# Side-chain substitutions in a minibinder against ribosomal RNA large subunit methyltransferase H

A tryptophan on a helix near the N terminus marks one edge of the site examined here on bacterial ribosomal RNA large subunit methyltransferase H. From there, the surface runs across tyrosines and aliphatic side chains to a loop bearing leucine and phenylalanine.

Target sequence: MKCNIISIGHKPTNWESEGIKYYVKQLPKNCLINFIDIKGKQHPKMKKDEVLKLEKELILDKLDPANKIIVCDISGKKLSSINLSRMIQKSLNINEDIAFIIGGSYGLSEEIVKKANFILSVSDLTFPHRLFKIMLIEQIYRSFSIINNMPYHK

Starting 70-residue minibinder: GLTPAEREKRKEPRVFRVMHDFLQWLEPVLEELEEFRKKYGEAGEREAERTLEILEKQFERLMKRAIAAN

The two are predicted to dock like this:
């Protein structure tokens, strides 16, 4: 199974890469994490709708429509770690690839949200982009710890 | 004696431990920030967002320190 993490944002800094790398190394070999970081092109003179339209096109260029599409948005549904792990287990069982989509500062266009098979809310709060990405990776790792009955999840 | 999993956890990189401990500590803090946001509307949302930005910078400092401590 491939897990593609498509995000609008800056390239990760060294401290982010080192942290994420360790979680990725602990994942089972049947899960391949692929980071697709799309540099946002938010210009001071661009309107919100123009930014969202450009970001949508960049995301669609990288998105495989055959993937299970999980949009990360505060309007989505919160899942317990157990329920998220069950969703991932179902995709593992049928060798279904997953795409997690993380928007930029304006979120995601309605068109992208409509393509989601599931809209996931990690929290009701608006997160800084880098912290959010690390929390998502930790939640994915936590899901595999549950699937594999490891002592990580409490 | 230690299980294989317990021995592996003891050998975990310092970076992973710092990150794990921070994210575990953050969970109840997020619950408090969510309640604060609900209580104070848009002003609460802005304050919660500012608090999270501060926490991200603190996390960055902890991670950089852990990376450099070899």
């Amino acid at each position: 199974m491939k897990c593609n993490i498509i995000s609008i944002g800056h390239k990760p800094t060294n401290w982010e890469s080192e942290g994420i790398k360790y979680y990725v190394k602990q994942l089972p070999k049947n899960c391949l994490i692929n980071f697709i970081d799309i540099k946002g092109k938010q210009h001071p003179k661009m309107k919100k709708d123009e930014v969202l339209k450009l970001e949508k096109e960049l995301i669609l260029d990288k998105l495989d429509p055959a993937n299970k599409i999980i949009v990360c948005d505060i309007s989505g549904k919160k899942l317990s770690s157990i329920n998220l792990s069950r969703m991932i287990q179902k995709s593992l069982n049928i060798n279904e690839d997953i795409a997690f989509i993380i928007g930029g500062s304006y979120g995601l266009s309605e068109e992208i949200v409509k393509k989601a098979n599931f809209i996931l809310s990690v929290s009701d709060l608006t997160f800084p982009h880098r912290l959010f990405k690390i929390m998502l990776i930790e939640q994915i790792y936590r899901s595999f710890s549950i699937i594999n009955n490891m002592p990580y999840h409490k | 004696g230690l299980t294989p999993a317990e021995r592996e956890k003891r050998k975990e990189p310092r970076v992973f431990r710092v990150m794990h401990d921070f994210l575990q500590w953050l969970e109840p803090v997020l619950e408090e920030l969510e309640e604060f946001r609900k209580k104070y509307g848009e002003a609460g949302e802005r304050e919660a967002e500012r608090t999270l930005e501060i926490l991200e910078k603190q996390f960055e400092r902890l991670m950089k320190r852990a990376i450099a401590a070899n």

The binder met this surface mainly through helices 2 and 3. All structures and effects on binding were predicted computationally, and none was measured. Each mutant was built on, and compared with, the working design, meaning the best sequence up to that point.

## 1. E60F

E60F left predicted binding essentially unchanged. In binder helix 3, Glu60 had rested against target Trp15, and phenylalanine additionally reached Glu16, Arg130 and Ile134. Contacts lost elsewhere, including that of binder Leu26 with target Leu131, may have offset the wider coverage.

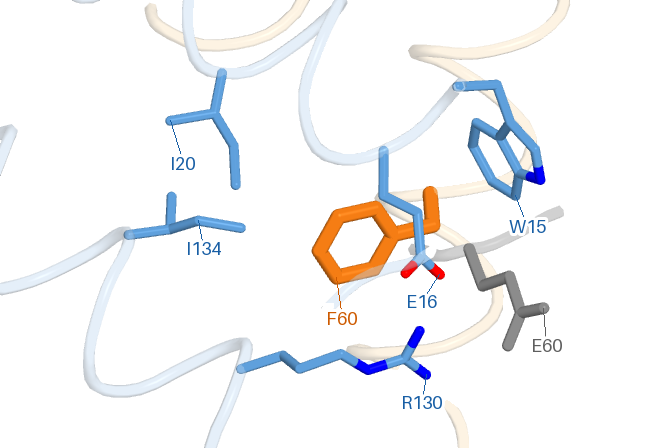
E60F is shown with the old side chain in gray, the new one in orange, and target Trp15, Glu16, Arg130 and Ile134 in blue. Only one of the repeated predictions is pictured each time, with dashes for its possible hydrogen bonds; only those that persist from model to model count as bonds in the text.

## 2. E12I and E56K

Together, E12I and E56K were predicted to weaken binding greatly. Binder Glu12 had touched target Tyr22, while Glu56 had hydrogen-bonded to the target backbone at Arg130 and Leu131. The mutant could not be placed reliably. Lysine cannot accept such bonds and might be repelled by Arg130, although neither substitution was tested alone.

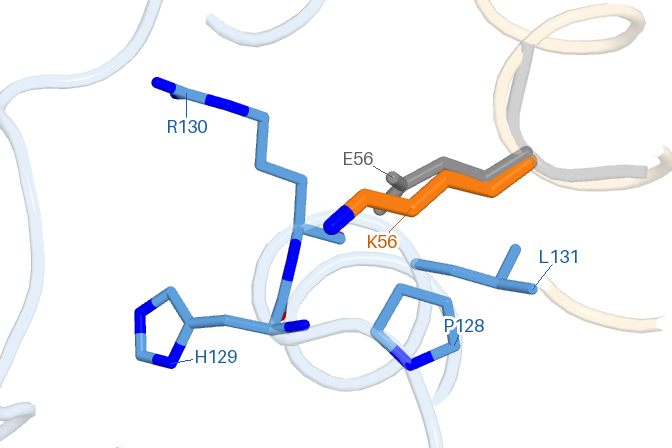
E56K is laid onto the earlier design's pose, beside target Pro128, His129, Arg130 and Leu131.

## 3. E27Y

E27Y was computed to be neutral. In binder helix 2, Glu27 had formed a salt bridge with target Arg142. Tyrosine instead lay against Met135 and Glu138 and hydrogen-bonded to Glu138 and Gln139, while binder Gln24 picked up Arg142. The two arrangements appeared to be of similar value.

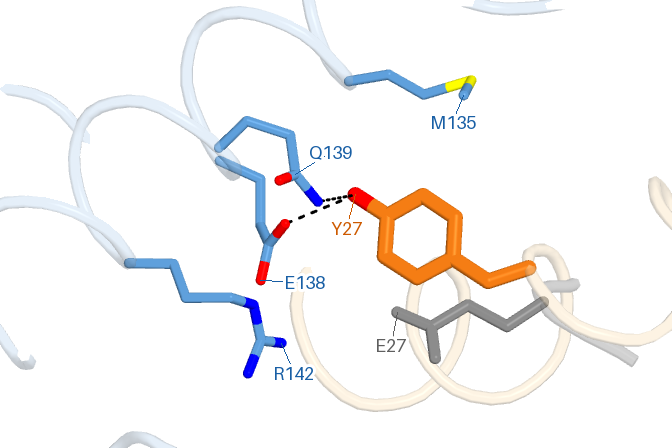
E27Y is shown with target Met135, Glu138, Gln139 and Arg142.

## 4. I67N

Predicted binding was about the same with I67N. Near the end of binder helix 3, Ile67 had contacted target Trp15 and Glu18, and asparagine kept only Trp15. This peripheral position seemed not to require a hydrophobic side chain.

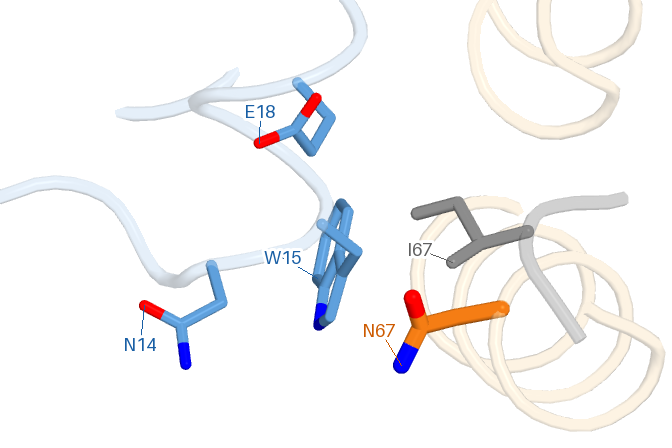
I67N appears beside target Asn14, Trp15 and Glu18.

## 5. L30W

L30W was predicted to destabilize the complex. Leu30, in binder helix 2, had nestled among target Leu125, Phe127 and Met135, whereas tryptophan met Ser123 and Met135. Binder Leu26, Leu33 and Glu49 also lost contacts, suggesting that the bulky ring pushed its neighbors off the target.

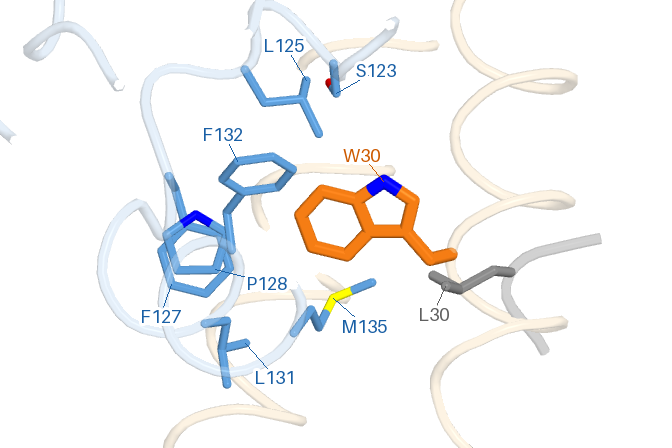
L30W is shown among target residues including Ser123, Leu125, Phe127 and Met135.

## 6. L30F and L52G

The mutant combining L30F and L52G was a far poorer predicted binder. Both leucines had contacted target Leu125 and Phe127, from helices 2 and 3 respectively, and no dependable complex emerged without them. Crowding at position 30, lost packing at position 52 or a helix loosened by glycine could each have contributed.

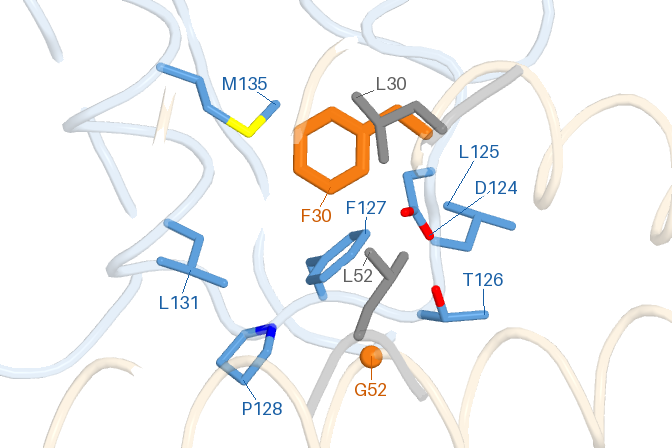
L30F and L52G are shown with target Leu125, Phe127, Pro128, Leu131 and Met135.

## 7. L33W

L33W was computed to be strongly unfavorable. Leu33, in binder helix 2, had leaned on target Leu125, and the mutant had no well-defined binding mode. The indole may have been too large for the space beside this loop.

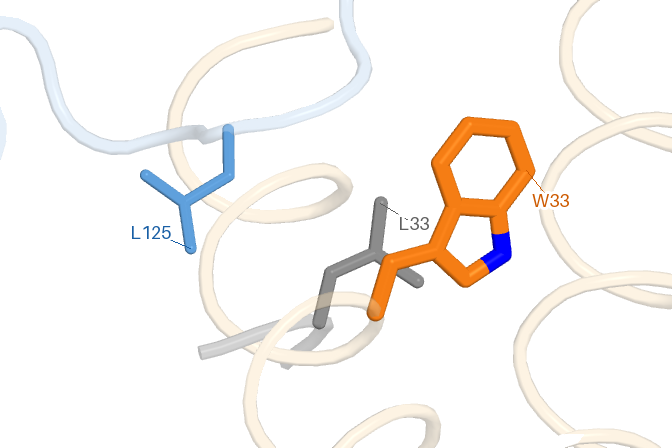
L33W appears next to target Leu125.

## 8. E45R

E45R was predicted to strengthen binding and was carried forward. This helix 3 position only grazed the target, at Thr126 before and Leu125 afterward. Nearby, binder Ala48 and Glu49 gained contact with Leu125, and Glu49 bonded to the Thr126 backbone, although binder Leu33 lost Leu125. The benefit was probably indirect, arising from how helix 3 settled against the loop.

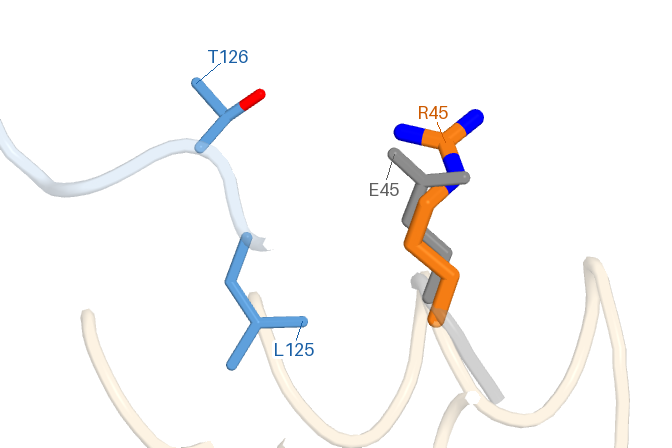
E45R is shown with target Leu125 and Thr126.

## 9. F16V

F16V reduced predicted binding. In binder helix 2, Phe16 had spanned target Tyr22 and Tyr23, but valine reached only Tyr22. A short, branched side chain apparently could not replace an aromatic ring against the paired tyrosines.

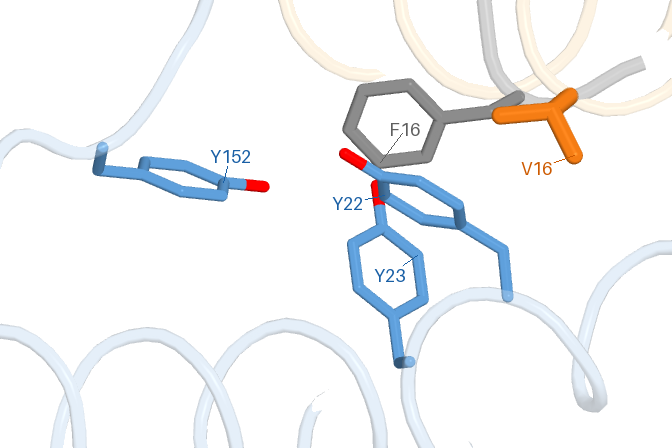
F16V is shown near target Tyr22, Tyr23 and Tyr152.

## 10. E53Q

E53Q made no appreciable difference to predicted binding. Glutamate and glutamine at this helix 3 position both lay against target Pro128, so the contact did not seem to depend on charge.

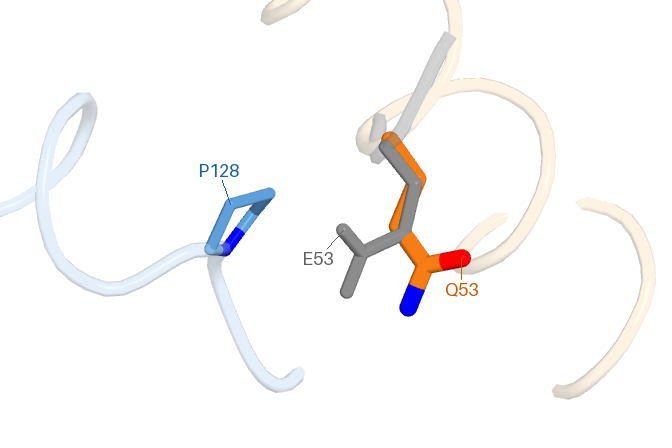
E53Q appears beside target Pro128.

## 11. H20L and E34V

The helix 2 pair H20L and E34V was computed to be unfavorable. Leucine kept contact with target Tyr152 but lost the histidine's hydrogen bond to it. Valine still touched target Leu125, but gave up the glutamate's salt bridge with Lys78 and its hydrogen bonds to Ser123 and the Asp124 backbone. These polar losses were the likely cost, though their shares could not be separated.

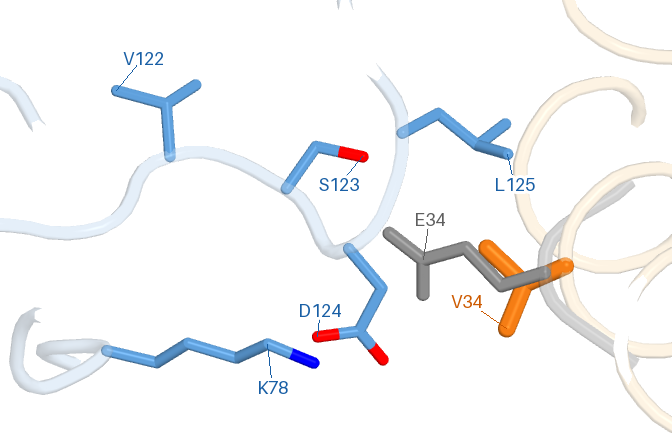
E34V is shown with target Lys78, Ser123, Asp124 and Leu125.

## 12. E56A and I67Y

With E56A and I67Y, predicted binding was roughly unchanged. Alanine retained target Pro128 but lost the packing against Leu131 and the bonds to the Arg130 and Leu131 backbone. Tyrosine added target Asn14 to the existing Trp15 and Glu18 contacts. Either the backbone bonds were dispensable or gains elsewhere compensated for them.

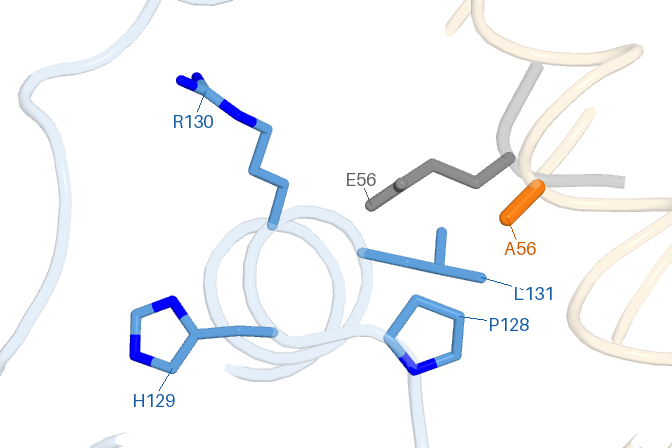
E56A is shown with target Pro128, His129, Arg130 and Leu131.

## 13. L30V

L30V gave a better predicted binder and joined E45R in the working design. Binder Leu30 had by then contacted only target Phe127, and valine did the same, while binder Glu12 regained target Tyr22. These contacts did not clearly explain the gain. A preference for a compact side chain would fit both this result and the poorer tryptophan and phenylalanine mutants.

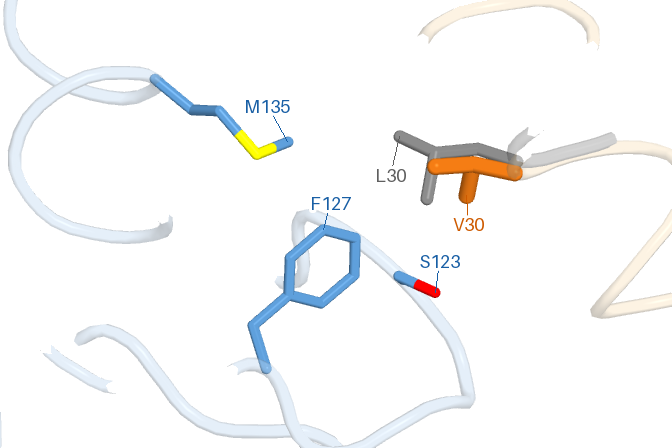
L30V appears with target Ser123, Phe127 and Met135.

## 14. K38R

K38R was predicted neither to strengthen nor to weaken binding. Both side chains at this helix 2 position merely brushed target Asp124, and the positive charge was conserved.

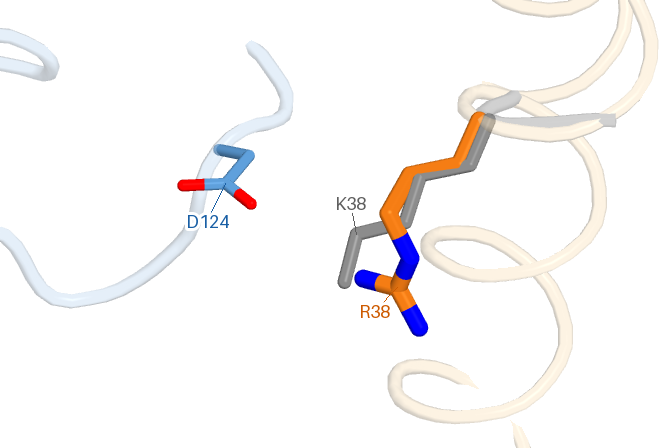
K38R is shown beside target Asp124.

## 15. R37A and E56F

R37A and E56F together were predicted to stabilize the complex, and both were retained. In helix 2, alanine largely withdrew from target Asp124 and Leu125. In helix 3, phenylalanine gave up the glutamate's backbone hydrogen bonds but extended its packing from target Pro128 and Leu131 to Trp15 and Arg130. An aromatic ring plausibly suited this largely nonpolar patch, although the pairing prevented crediting either substitution alone.

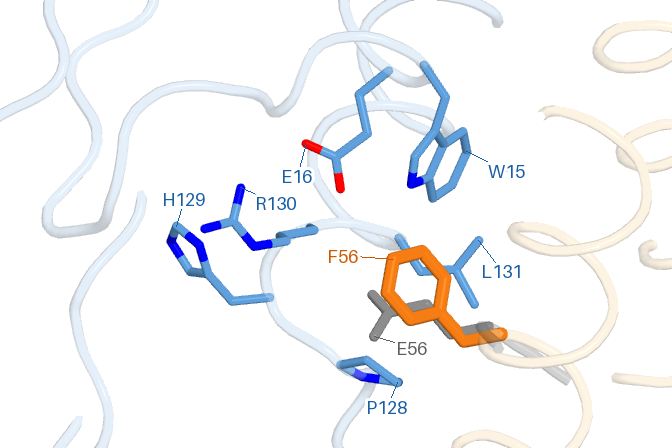
E56F is shown among target residues including Trp15, Pro128, Arg130 and Leu131.

## 16. K64R

K64R had a neutral computed effect. Lys64, in binder helix 3, had rested on target Trp15, which arginine scarcely reached. That particular contact therefore seemed to contribute little.

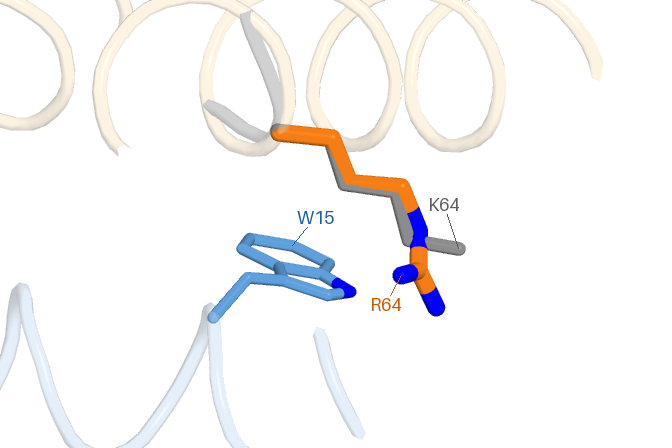
K64R appears next to target Trp15.

## 17. F16I and E34A

Predicted binding was sharply reduced by F16I with E34A. Isoleucine kept target Tyr22 but lost Tyr23 and His153. Alanine kept target Leu125 but lost the polar links to Lys78, Ser123 and Asp124. Loosening both ends of helix 2 at once may explain the large effect, in line with mutants 9 and 11.

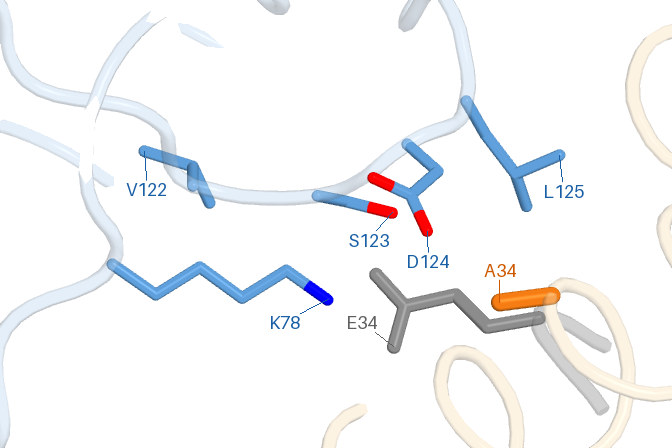
E34A is shown with target Lys78, Ser123, Asp124 and Leu125.

## The final design and the preferences of the site

The best design overall was mutant 15, which carried L30V, R37A, E45R and E56F. It was a far better predicted binder than the start, with a confidently modelled interface.

Final sequence: GLTPAEREKRKEPRVFRVMHDFLQWLEPVVEELEEFAKKYGEAGRREAERTLEILFKQFERLMKRAIAAN

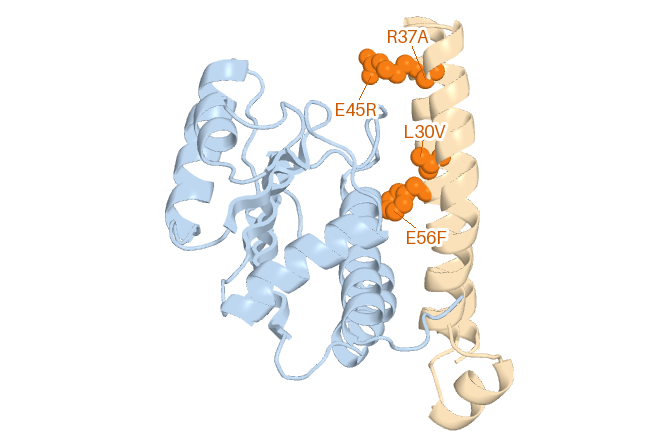
The final complex is shown with the target in pale blue, the binder in pale orange and the side chains that differ from the start as orange spheres.

Along binder helix 2, the predictions favored an aromatic residue at position 16 against target Tyr22 and Tyr23, and a compact hydrophobic residue at position 30 against Phe127. They also supported glutamate at position 34, facing target Lys78 and Ser123, and possibly a hydrogen-bonding histidine at position 20, although that evidence came only from paired substitutions.

Along helix 3, the favored design placed Leu52 against target Leu125 and Phe127, and Phe56 between target Trp15 and Leu131, with Ala37 accompanying it on helix 2. None of these was tested alone. Binder Met19, Leu23 and Phe59 completed the hydrophobic face around target Ile134 but were never varied. Arginine was favored at position 45 despite little direct contact, while positions 27, 38, 53, 60, 64 and 67 tolerated the alternatives tried.

The predictions argued against bulky rings at positions 30 and 33 and against short branched residues at position 16. With less certainty, they also disfavored glycine at 52, lysine at 56 and loss of the carboxylate at 34.